Biochemist: What is the target, and where is the site?

Structural biologist: It is a glutaredoxin domain-containing protein from Bacillota, possibly just one domain of it. The site spans helices and loops, mixing charged and nonpolar residues. All structures and binding effects here are predictions, so experiments could show something different.

Biochemist: The target sequence is: MQTRIADRKKFFKRKELHMKVVMYGTKACPDCVEAEEILKEKGIQYLYMEFSDNIGYLKRFLTLRDTNPIFDEVKENHWVGVPCFQFQDGSLSLDIDEVVKRAEEEA

The binder is a nanobody, numbered sequentially along its chain, and our first incumbent is: QLQLVESGGGLVQAGGSMRLSCAASGSINYSRVGWHRQAPGKQRELVAAIVRDRTDYDDSVKGRFTISRDNTKNTVYLQMNSLKVEDTAVYYCARATSNEGNYLYYWGQGTQVTVSS

The predicted pose of the binder on its target:
């Protein structure tokens, strides 16, 4: 199993050019559940930093939330700001449509 | 970033028809998009919205208005039939992103619809 994982990593080096996205959220949020279903439906590679799995994921999200103006309305309304997506270039979006658009452009 | 461009408003006689269009500068396939309207001295109210395959209509327009979407053009349409003077308002295209069950709205500039008797 470990050897096959290493071999797949070498084998897929060309495929690392596929768009990948980090999703911040929690299973307690219905919009986060739906966003993950859309990512799966579209075959988009993603890393889910689900807050209940690791407090460190929440801490990372809060740093982004406190330093990016896309959360201004969220903070004014005392909302959490999930689901949140981070692209490989570090840019953020709260918009699943932007995620799908970027993935389609990459294809 | 996302831009909404409204068109199709104007003056129409009661009983007439009108079609509003809202063209988005990007994909709206997974967004809630639709129209709200605001008559003078009143609060802005939902008219119709579409999200994926689901539509939502205010009771006052059911059977008269139809919302539809063309995802290849990133455009949402509102077909308004059997128009009444009470439909006179500024109609705003709105795109909403859901966040924790709350909507973050982006609004168009609005288009005036005036229904004359």
């Amino acid at each position: 199993m470990q050897t096959r994982i290493a071999d797949r990593k070498k084998f897929f080096k060309r495929k690392e050019l596929h768009m990948k996205v980090v999703m911040y959220g929690t299973k307690a949020c219905p919009d986060c559940v739906e966003a993950e279903e859309i990512l799966k439906e579209k075959g988009i590679q993603y890393l889910y930093m689900e807050f209940s799995d690791n407090i460190g994921y929440l801490k990372r999200f809060l740093t982004l939330r406190d330093t990016n103006p896309i959360f201004d309305e969220v903070k004014e309304n005392h909302w959490v700001g999930v689901p949140c997506f981070q692209f490989q270039d570090g840019s953020l979006s709260l918009d699943i449509d932007e995620v799908v658009k970027r993935a389609e452009e990459e294809a | 970033q996302l831009q909404l461009v409204e068109s199709g408003g104007g003056l129409v006689q009661a009983g007439g028809s009108m079609r509003l269009s809202c063209a988005a500068s990007g994909s709206i396939n997974y967004s809630r998009v639709g129209w709200h309207r605001q008559a003078p001295g009143k609060q802005r109210e939902l008219v119709a919205a579409i999200v994926r395959d689901r539509t939502d209509y205010d009771d006052s327009v059911k059977g008269r208005f139809t919302i539809s979407r063309d995802n290849t053009k990133n455009t949402v349409y509102l077909q308004m039939n059997s128009l009444k003077v009470e439909d006179t308002a500024v109609y705003y295209c709105a795109r909403a992103t859901s966040n924790e069950g709350n909507y973050l709205y982006y609004w168009g500039q609005g288009t005036q619809v005036t229904v004359s008797s």

Is S98R, in the binder's CDR3, likely to harm binding?

Structural biologist: No, it is predicted to be neutral. The start has no reliable binding geometry to compare with. The arginine forms a salt bridge with target D31, but brings no clear benefit, so the incumbent stays.

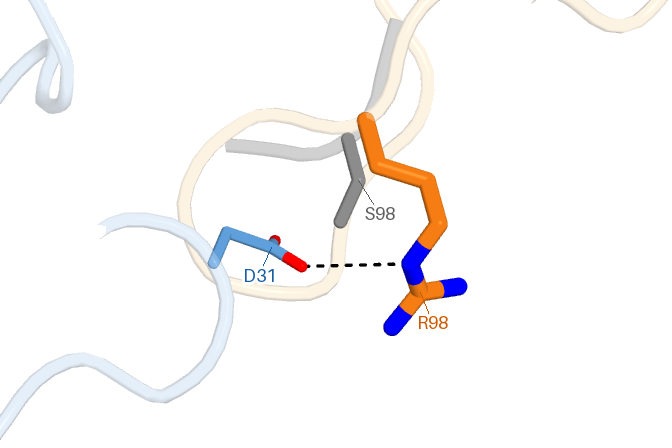
S98R near target D31, with the old side chain gray, the new one orange and target residues blue. Dashes in these pictures mark polar contacts in a single prediction; the description keeps to bonds found in a majority of the models.

Biochemist: Is Y30H, in CDR1, a gain or a loss?

Structural biologist: A predicted loss. Neither this mutant nor the incumbent docks convincingly, so contacts cannot explain it.

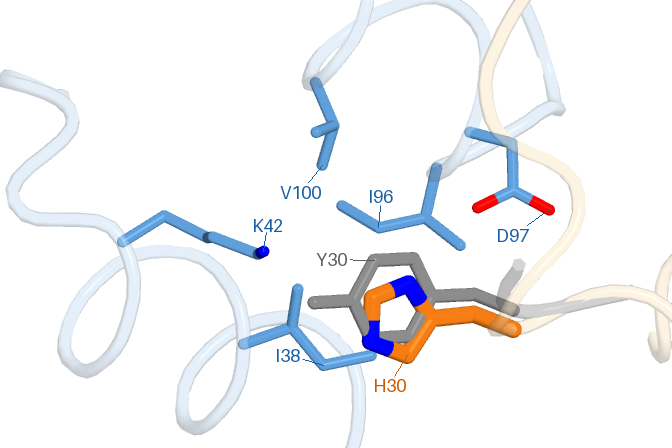
Y30H with target I38, I96, D97 and V100.

Biochemist: Does E100S, in CDR3, weaken the interaction?

Structural biologist: No, predicted binding is essentially unaffected. The serine does find a defined place, against target V80, hydrogen bonding to the backbone of target G81 and V82 and, through its own backbone, to D31. That is not enough to displace the incumbent.

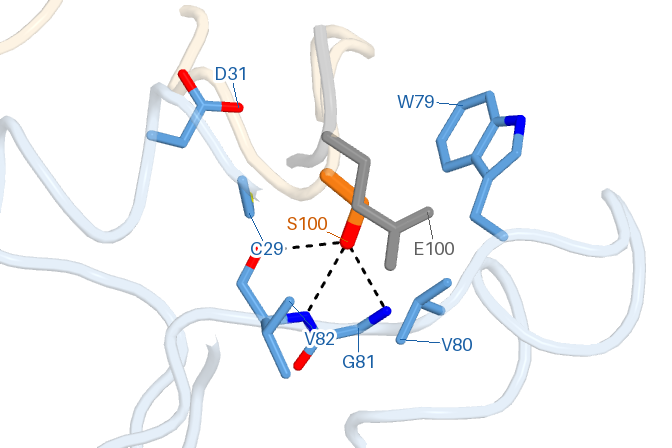
E100S with target D31, V80, G81 and V82.

Biochemist: Are E100D and N102Q, both in CDR3, likely to be harmful together?

Structural biologist: No, the prediction is neutral, and neither is kept. One side chain shortens and the other lengthens, but the binder's placement remains uncertain.

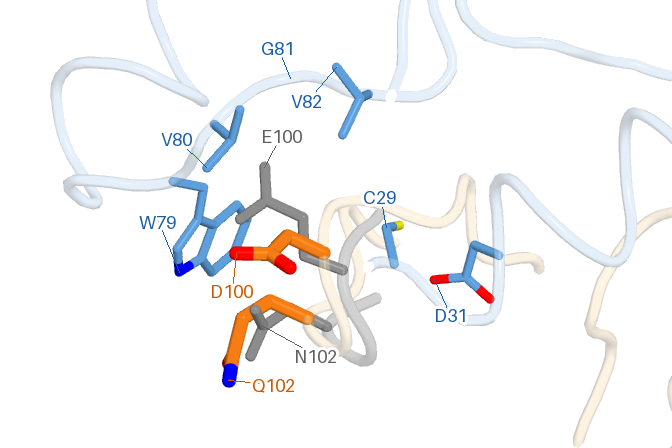
E100D and N102Q with target D31, W79, V80 and V82.

Biochemist: Is E100D with its neighbour N99I a gain or a loss?

Structural biologist: A large predicted gain, and this mutant becomes the incumbent. The previously unsettled binder now rests I99 against target G81 and L94. Its D100 lies against target V80 and V82 and hydrogen bonds to the backbone of V80, G81 and V82, while its own backbone bonds to target D31. A short carboxylate plausibly suits that loop's backbone, with isoleucine burying nonpolar surface alongside, though this mutant cannot divide the credit.

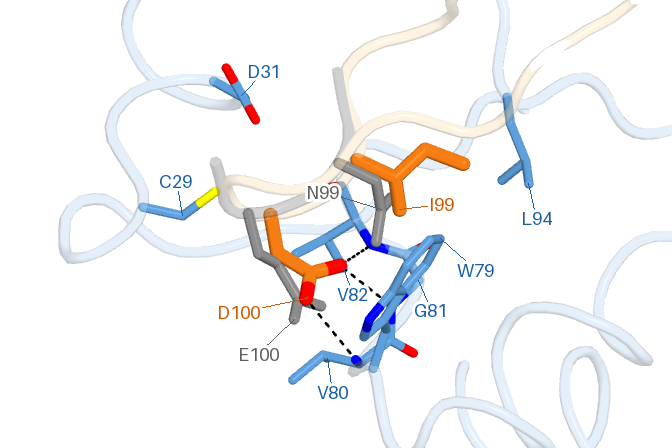
N99I and E100D with target D31, V80, G81, V82 and L94.

Biochemist: Do Y30R and the CDR3 change G101S weaken the interaction?

Structural biologist: Yes, greatly, in the prediction. Binder Y30 covers target I38, I96, D97 and V100, whereas arginine keeps only I38, and binder S27 and N29 let go of D97 too. S101 preserves glycine's backbone bond to target D31. A loosened CDR1 may be responsible, but either change could contribute.

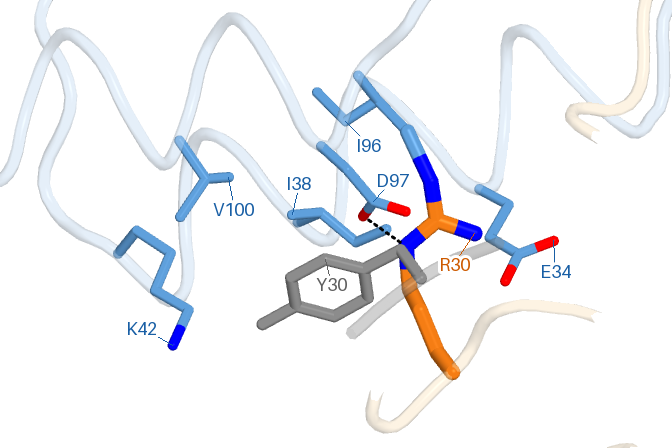
Y30R with target I38, I96, D97 and V100.

Biochemist: Are S31Y in CDR1 and S98Y likely to be harmful?

Structural biologist: Yes, severe harm is expected. Binder S31 hydrogen bonds to target D97, and binder S98 to target D31. With both tyrosines, no dependable docking emerges, perhaps because at least one ring lacks room.

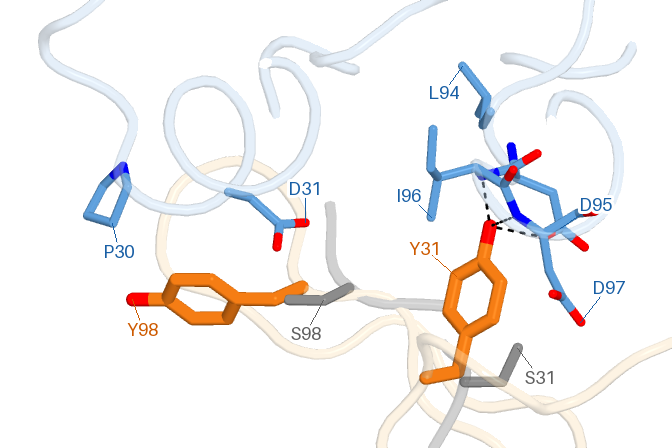
S31Y and S98Y with target D31, L94, D95 and D97.

Biochemist: Is Y30G with Y103L, in CDR3, a gain or a loss?

Structural biologist: A computed loss. Binder position 103 only grazes target W79 either way, but glycine gives up the tyrosine's packing on the target helices. The binder shifts and its S27 and N29 release target D97, although its L104 reaches target L94. The missing ring at 30 seems the likelier cause.

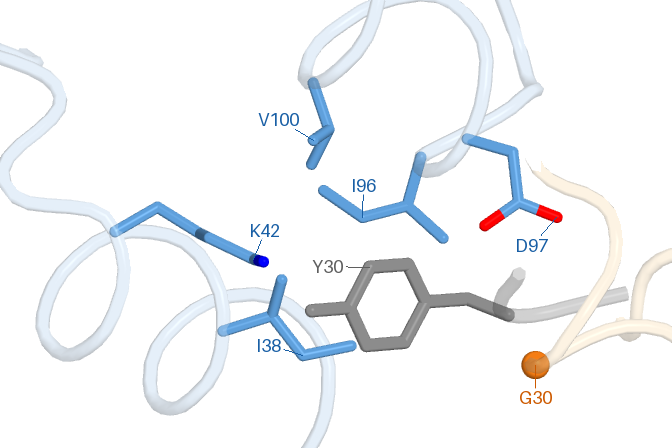
Y30G with target I38, I96, D97 and V100.

Biochemist: Does D100S weaken the interaction?

Structural biologist: Yes, predicted binding falls sharply. Serine retains the bonds to target D31, G81 and V82, but loses the bond to V80 and the packing against V80 and V82. Binder Y30 also leaves target I96, and binder L104 leaves target W79. A hydroxyl apparently engages this loop less fully than aspartate's carboxylate.

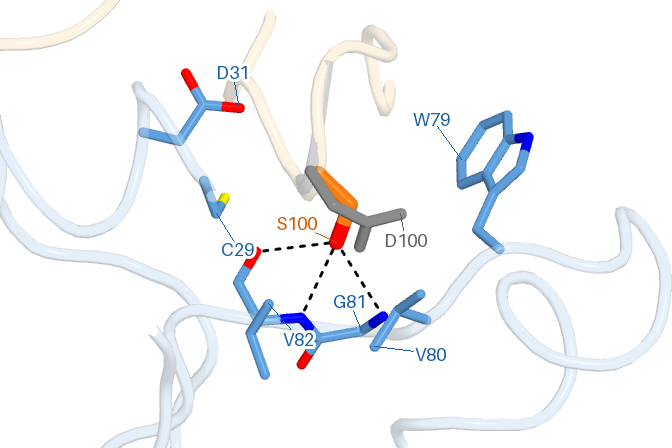
D100S with target D31, V80, G81 and V82.

Biochemist: Is G101R likely to be harmful?

Structural biologist: Yes, it is predicted to be very harmful. The backbone bond to target D31 survives and arginine adds contact with target P30, but binder D100 loses its packing against target V82, and binder Y30 against target I96. Glycine's small size or flexibility may let CDR3 seat properly.

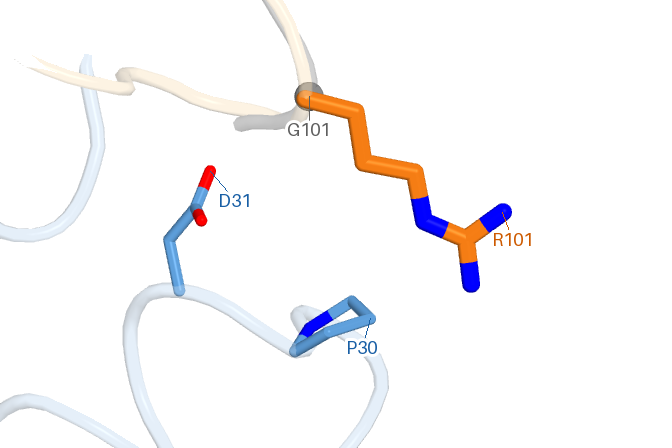
G101R with target P30 and D31.

Biochemist: Is N102I a gain or a loss?

Structural biologist: A large predicted loss. Binder N102 both lies against target W79 and hydrogen bonds to it, and the mutant has no trustworthy placement. Isoleucine's branched, nonpolar side chain cannot make such a bond, which may be why.

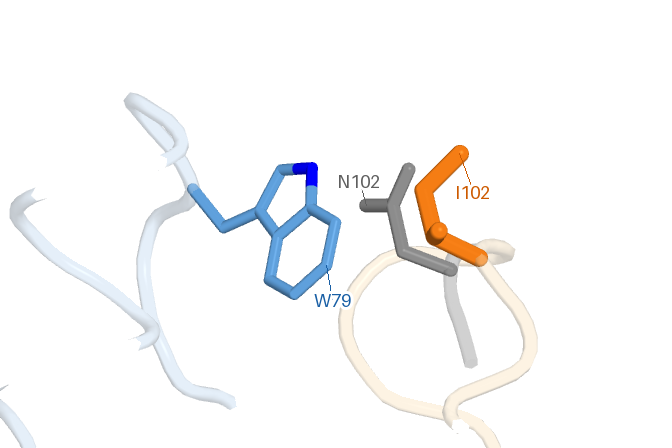
N102I with target W79.

Biochemist: Does D100A weaken the interaction?

Structural biologist: Yes, the modelled interaction is far weaker, and the docking becomes uncertain. Alanine's methyl offers no hydrogen bonds to the target's V80 to V82 backbone, supporting the idea that aspartate anchors CDR3.

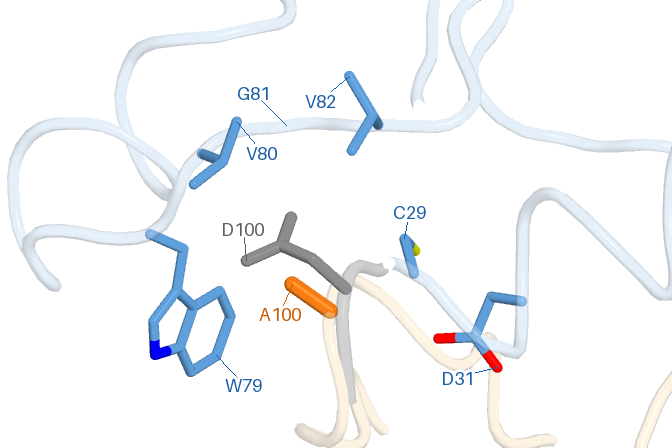
D100A with target D31, V80, G81 and V82.

Biochemist: Are Y30K and S98H likely to be harmful?

Structural biologist: Yes, a steep drop is predicted. Of the tyrosine's contacts, lysine keeps only target I38, and binder S27 and N29 again lose target D97. Histidine touches target D31 without serine's hydrogen bond. Extra packing of binder I99 against target V82 evidently does not compensate.

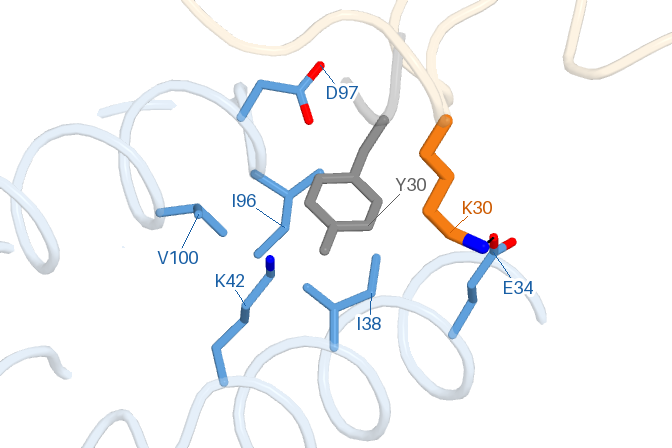
Y30K with target I38, I96, D97 and V100.

Biochemist: Is N29V in CDR1, with R95K in CDR3, a gain or a loss?

Structural biologist: A predicted gain, and both changes enter the incumbent. Valine keeps asparagine's backbone bond to target D97, and lysine keeps arginine's salt bridges to target D95 and D97. These unchanged contacts explain neither the improvement nor which change supplies it.

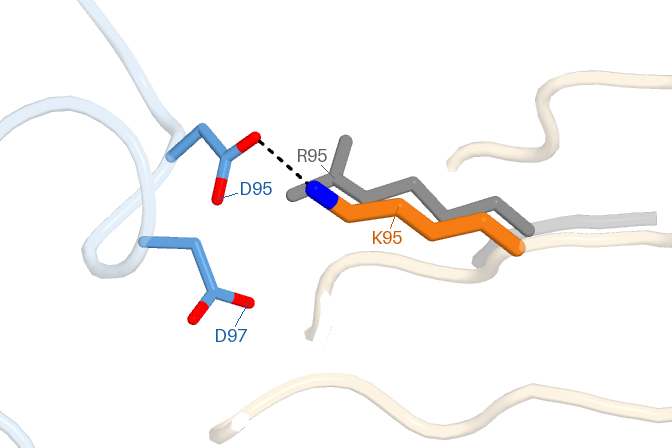
R95K with target D95 and D97.

Biochemist: Does T97L, in CDR3, weaken the interaction?

Structural biologist: No, it is predicted to tighten, making this the incumbent. Threonine only skims target L94 and D95, while leucine packs against both. The larger nonpolar side chain probably fills spare space, outweighing binder Y30's lost packing against target D97.

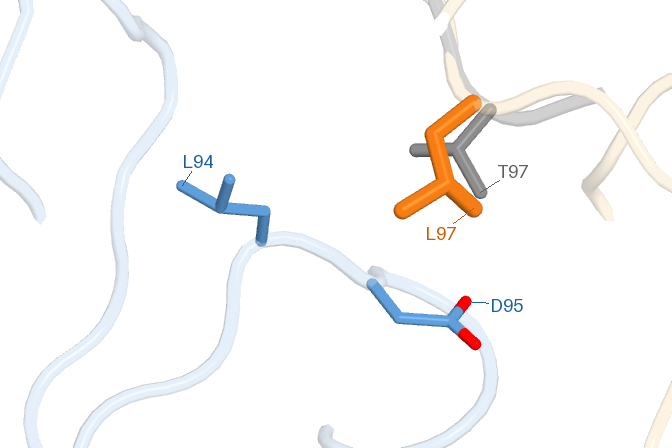
T97L with target L94 and D95.

Biochemist: Are Y30R and I99T likely to be harmful together?

Structural biologist: Yes, very harmful by prediction. Arginine retains target I38 and the backbone bond to D97, but loses V100. Threonine trades packing against target G81 and L94 for contact with W79 and a bond to the V82 backbone. Binder R52 also loses its salt bridge to target E41. Both changes sacrifice nonpolar contact, a plausible cause.

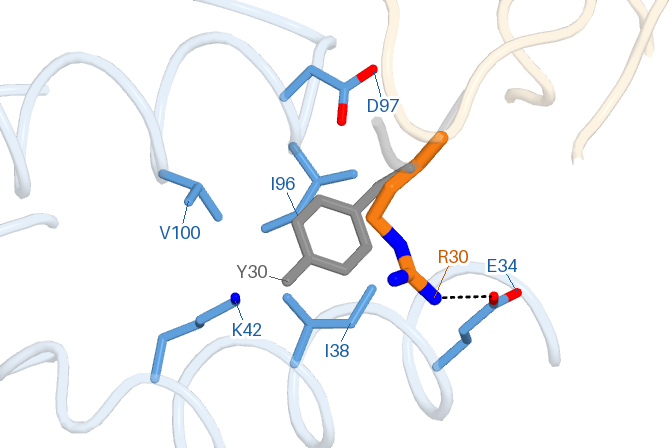
Y30R with target I38, D97 and V100.

Biochemist: Is S27T in CDR1, with I99N, a gain or a loss?

Structural biologist: A large computed loss. Threonine still touches target D97 but lacks serine's hydrogen bond. Asparagine bonds to the backbone of target G81, V82 and P83 yet abandons L94, and binder D100 loses hold of target V80. New polar bonds seem a poor exchange here, though the changes are not separated.

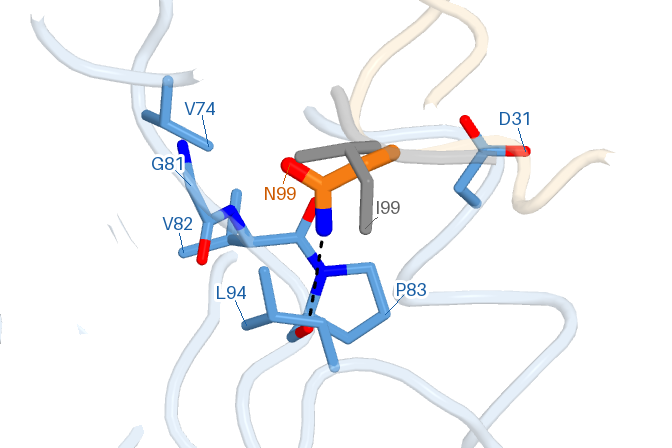
I99N with target G81, V82, P83 and L94.

Biochemist: Does R52T, in CDR2, weaken the interaction?

Structural biologist: No, predicted binding is about the same, and the incumbent stays. The salt bridge to target E41 disappears and threonine makes no lasting contact, suggesting that this bridge contributes little.

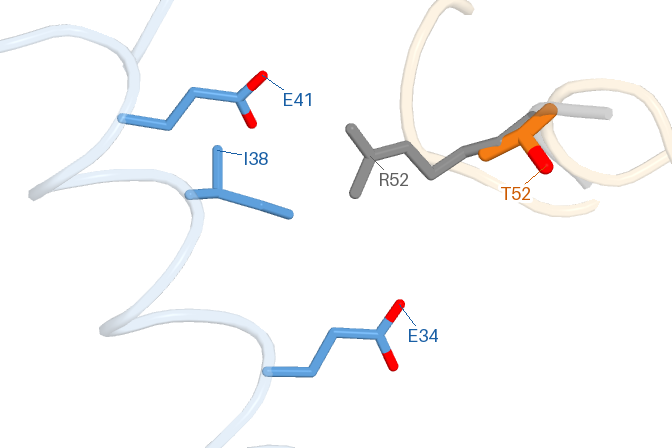
R52T with target E34, I38 and E41.

Biochemist: Are K95R and D100S likely to be harmful?

Structural biologist: Yes, major harm is expected. Arginine preserves the salt bridges to target D95 and D97, while serine again loses the bond to target V80 and the packing against V80 and V82. Since D100S was so costly alone, it is the likelier cause.

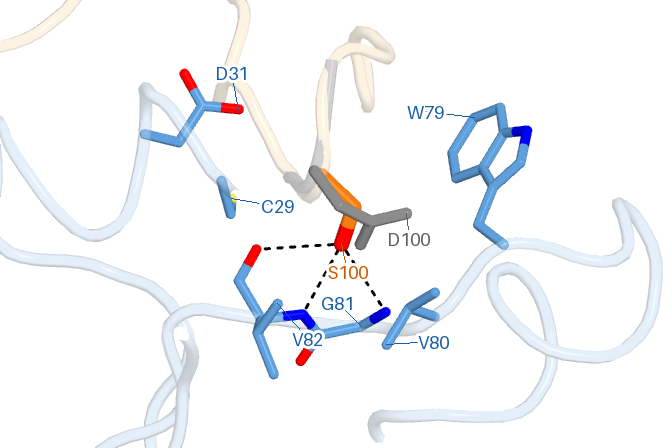
D100S with target C29, D31, V80, G81 and V82.

Biochemist: Which design ranks best overall?

Structural biologist: The one carrying N29V, R95K, T97L, N99I and E100D. It has a confidently modelled interface and is predicted to bind far better than the start. Its sequence is: QLQLVESGGGLVQAGGSMRLSCAASGSIVYSRVGWHRQAPGKQRELVAAIVRDRTDYDDSVKGRFTISRDNTKNTVYLQMNSLKVEDTAVYYCAKALSIDGNYLYYWGQGTQVTVSS

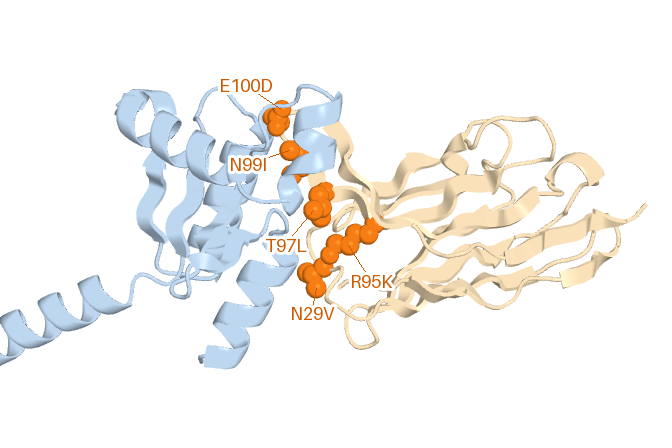
The final complex, with the target pale blue, the binder pale orange and side chains that differ from the start as orange spheres.

Biochemist: What does this target want from a binder?

Structural biologist: The predictions favor a CDR3 with aspartate at 100 against the target's V80 to V82 backbone, and nonpolar leucine at 97 and isoleucine at 99 against target L94. They also favor glycine at binder 101 and asparagine at 102, beside target W79. A positive side chain at binder 95 pairs with target D95 and D97; the best design uses lysine, alongside valine at 29. In CDR1, they favor tyrosine at 30 over target I38 and V100, with serines at binder 27 and 31 bonding to target D97, while CDR2's salt bridge appears dispensable.

The binder changes to avoid, by these predictions, are serine or alanine at 100, arginine at 101, isoleucine at 102 and replacing the tyrosine at 30. Polar residues at 99 and bulky rings at 31 and 98 also look unfavorable, though that evidence comes only from paired changes.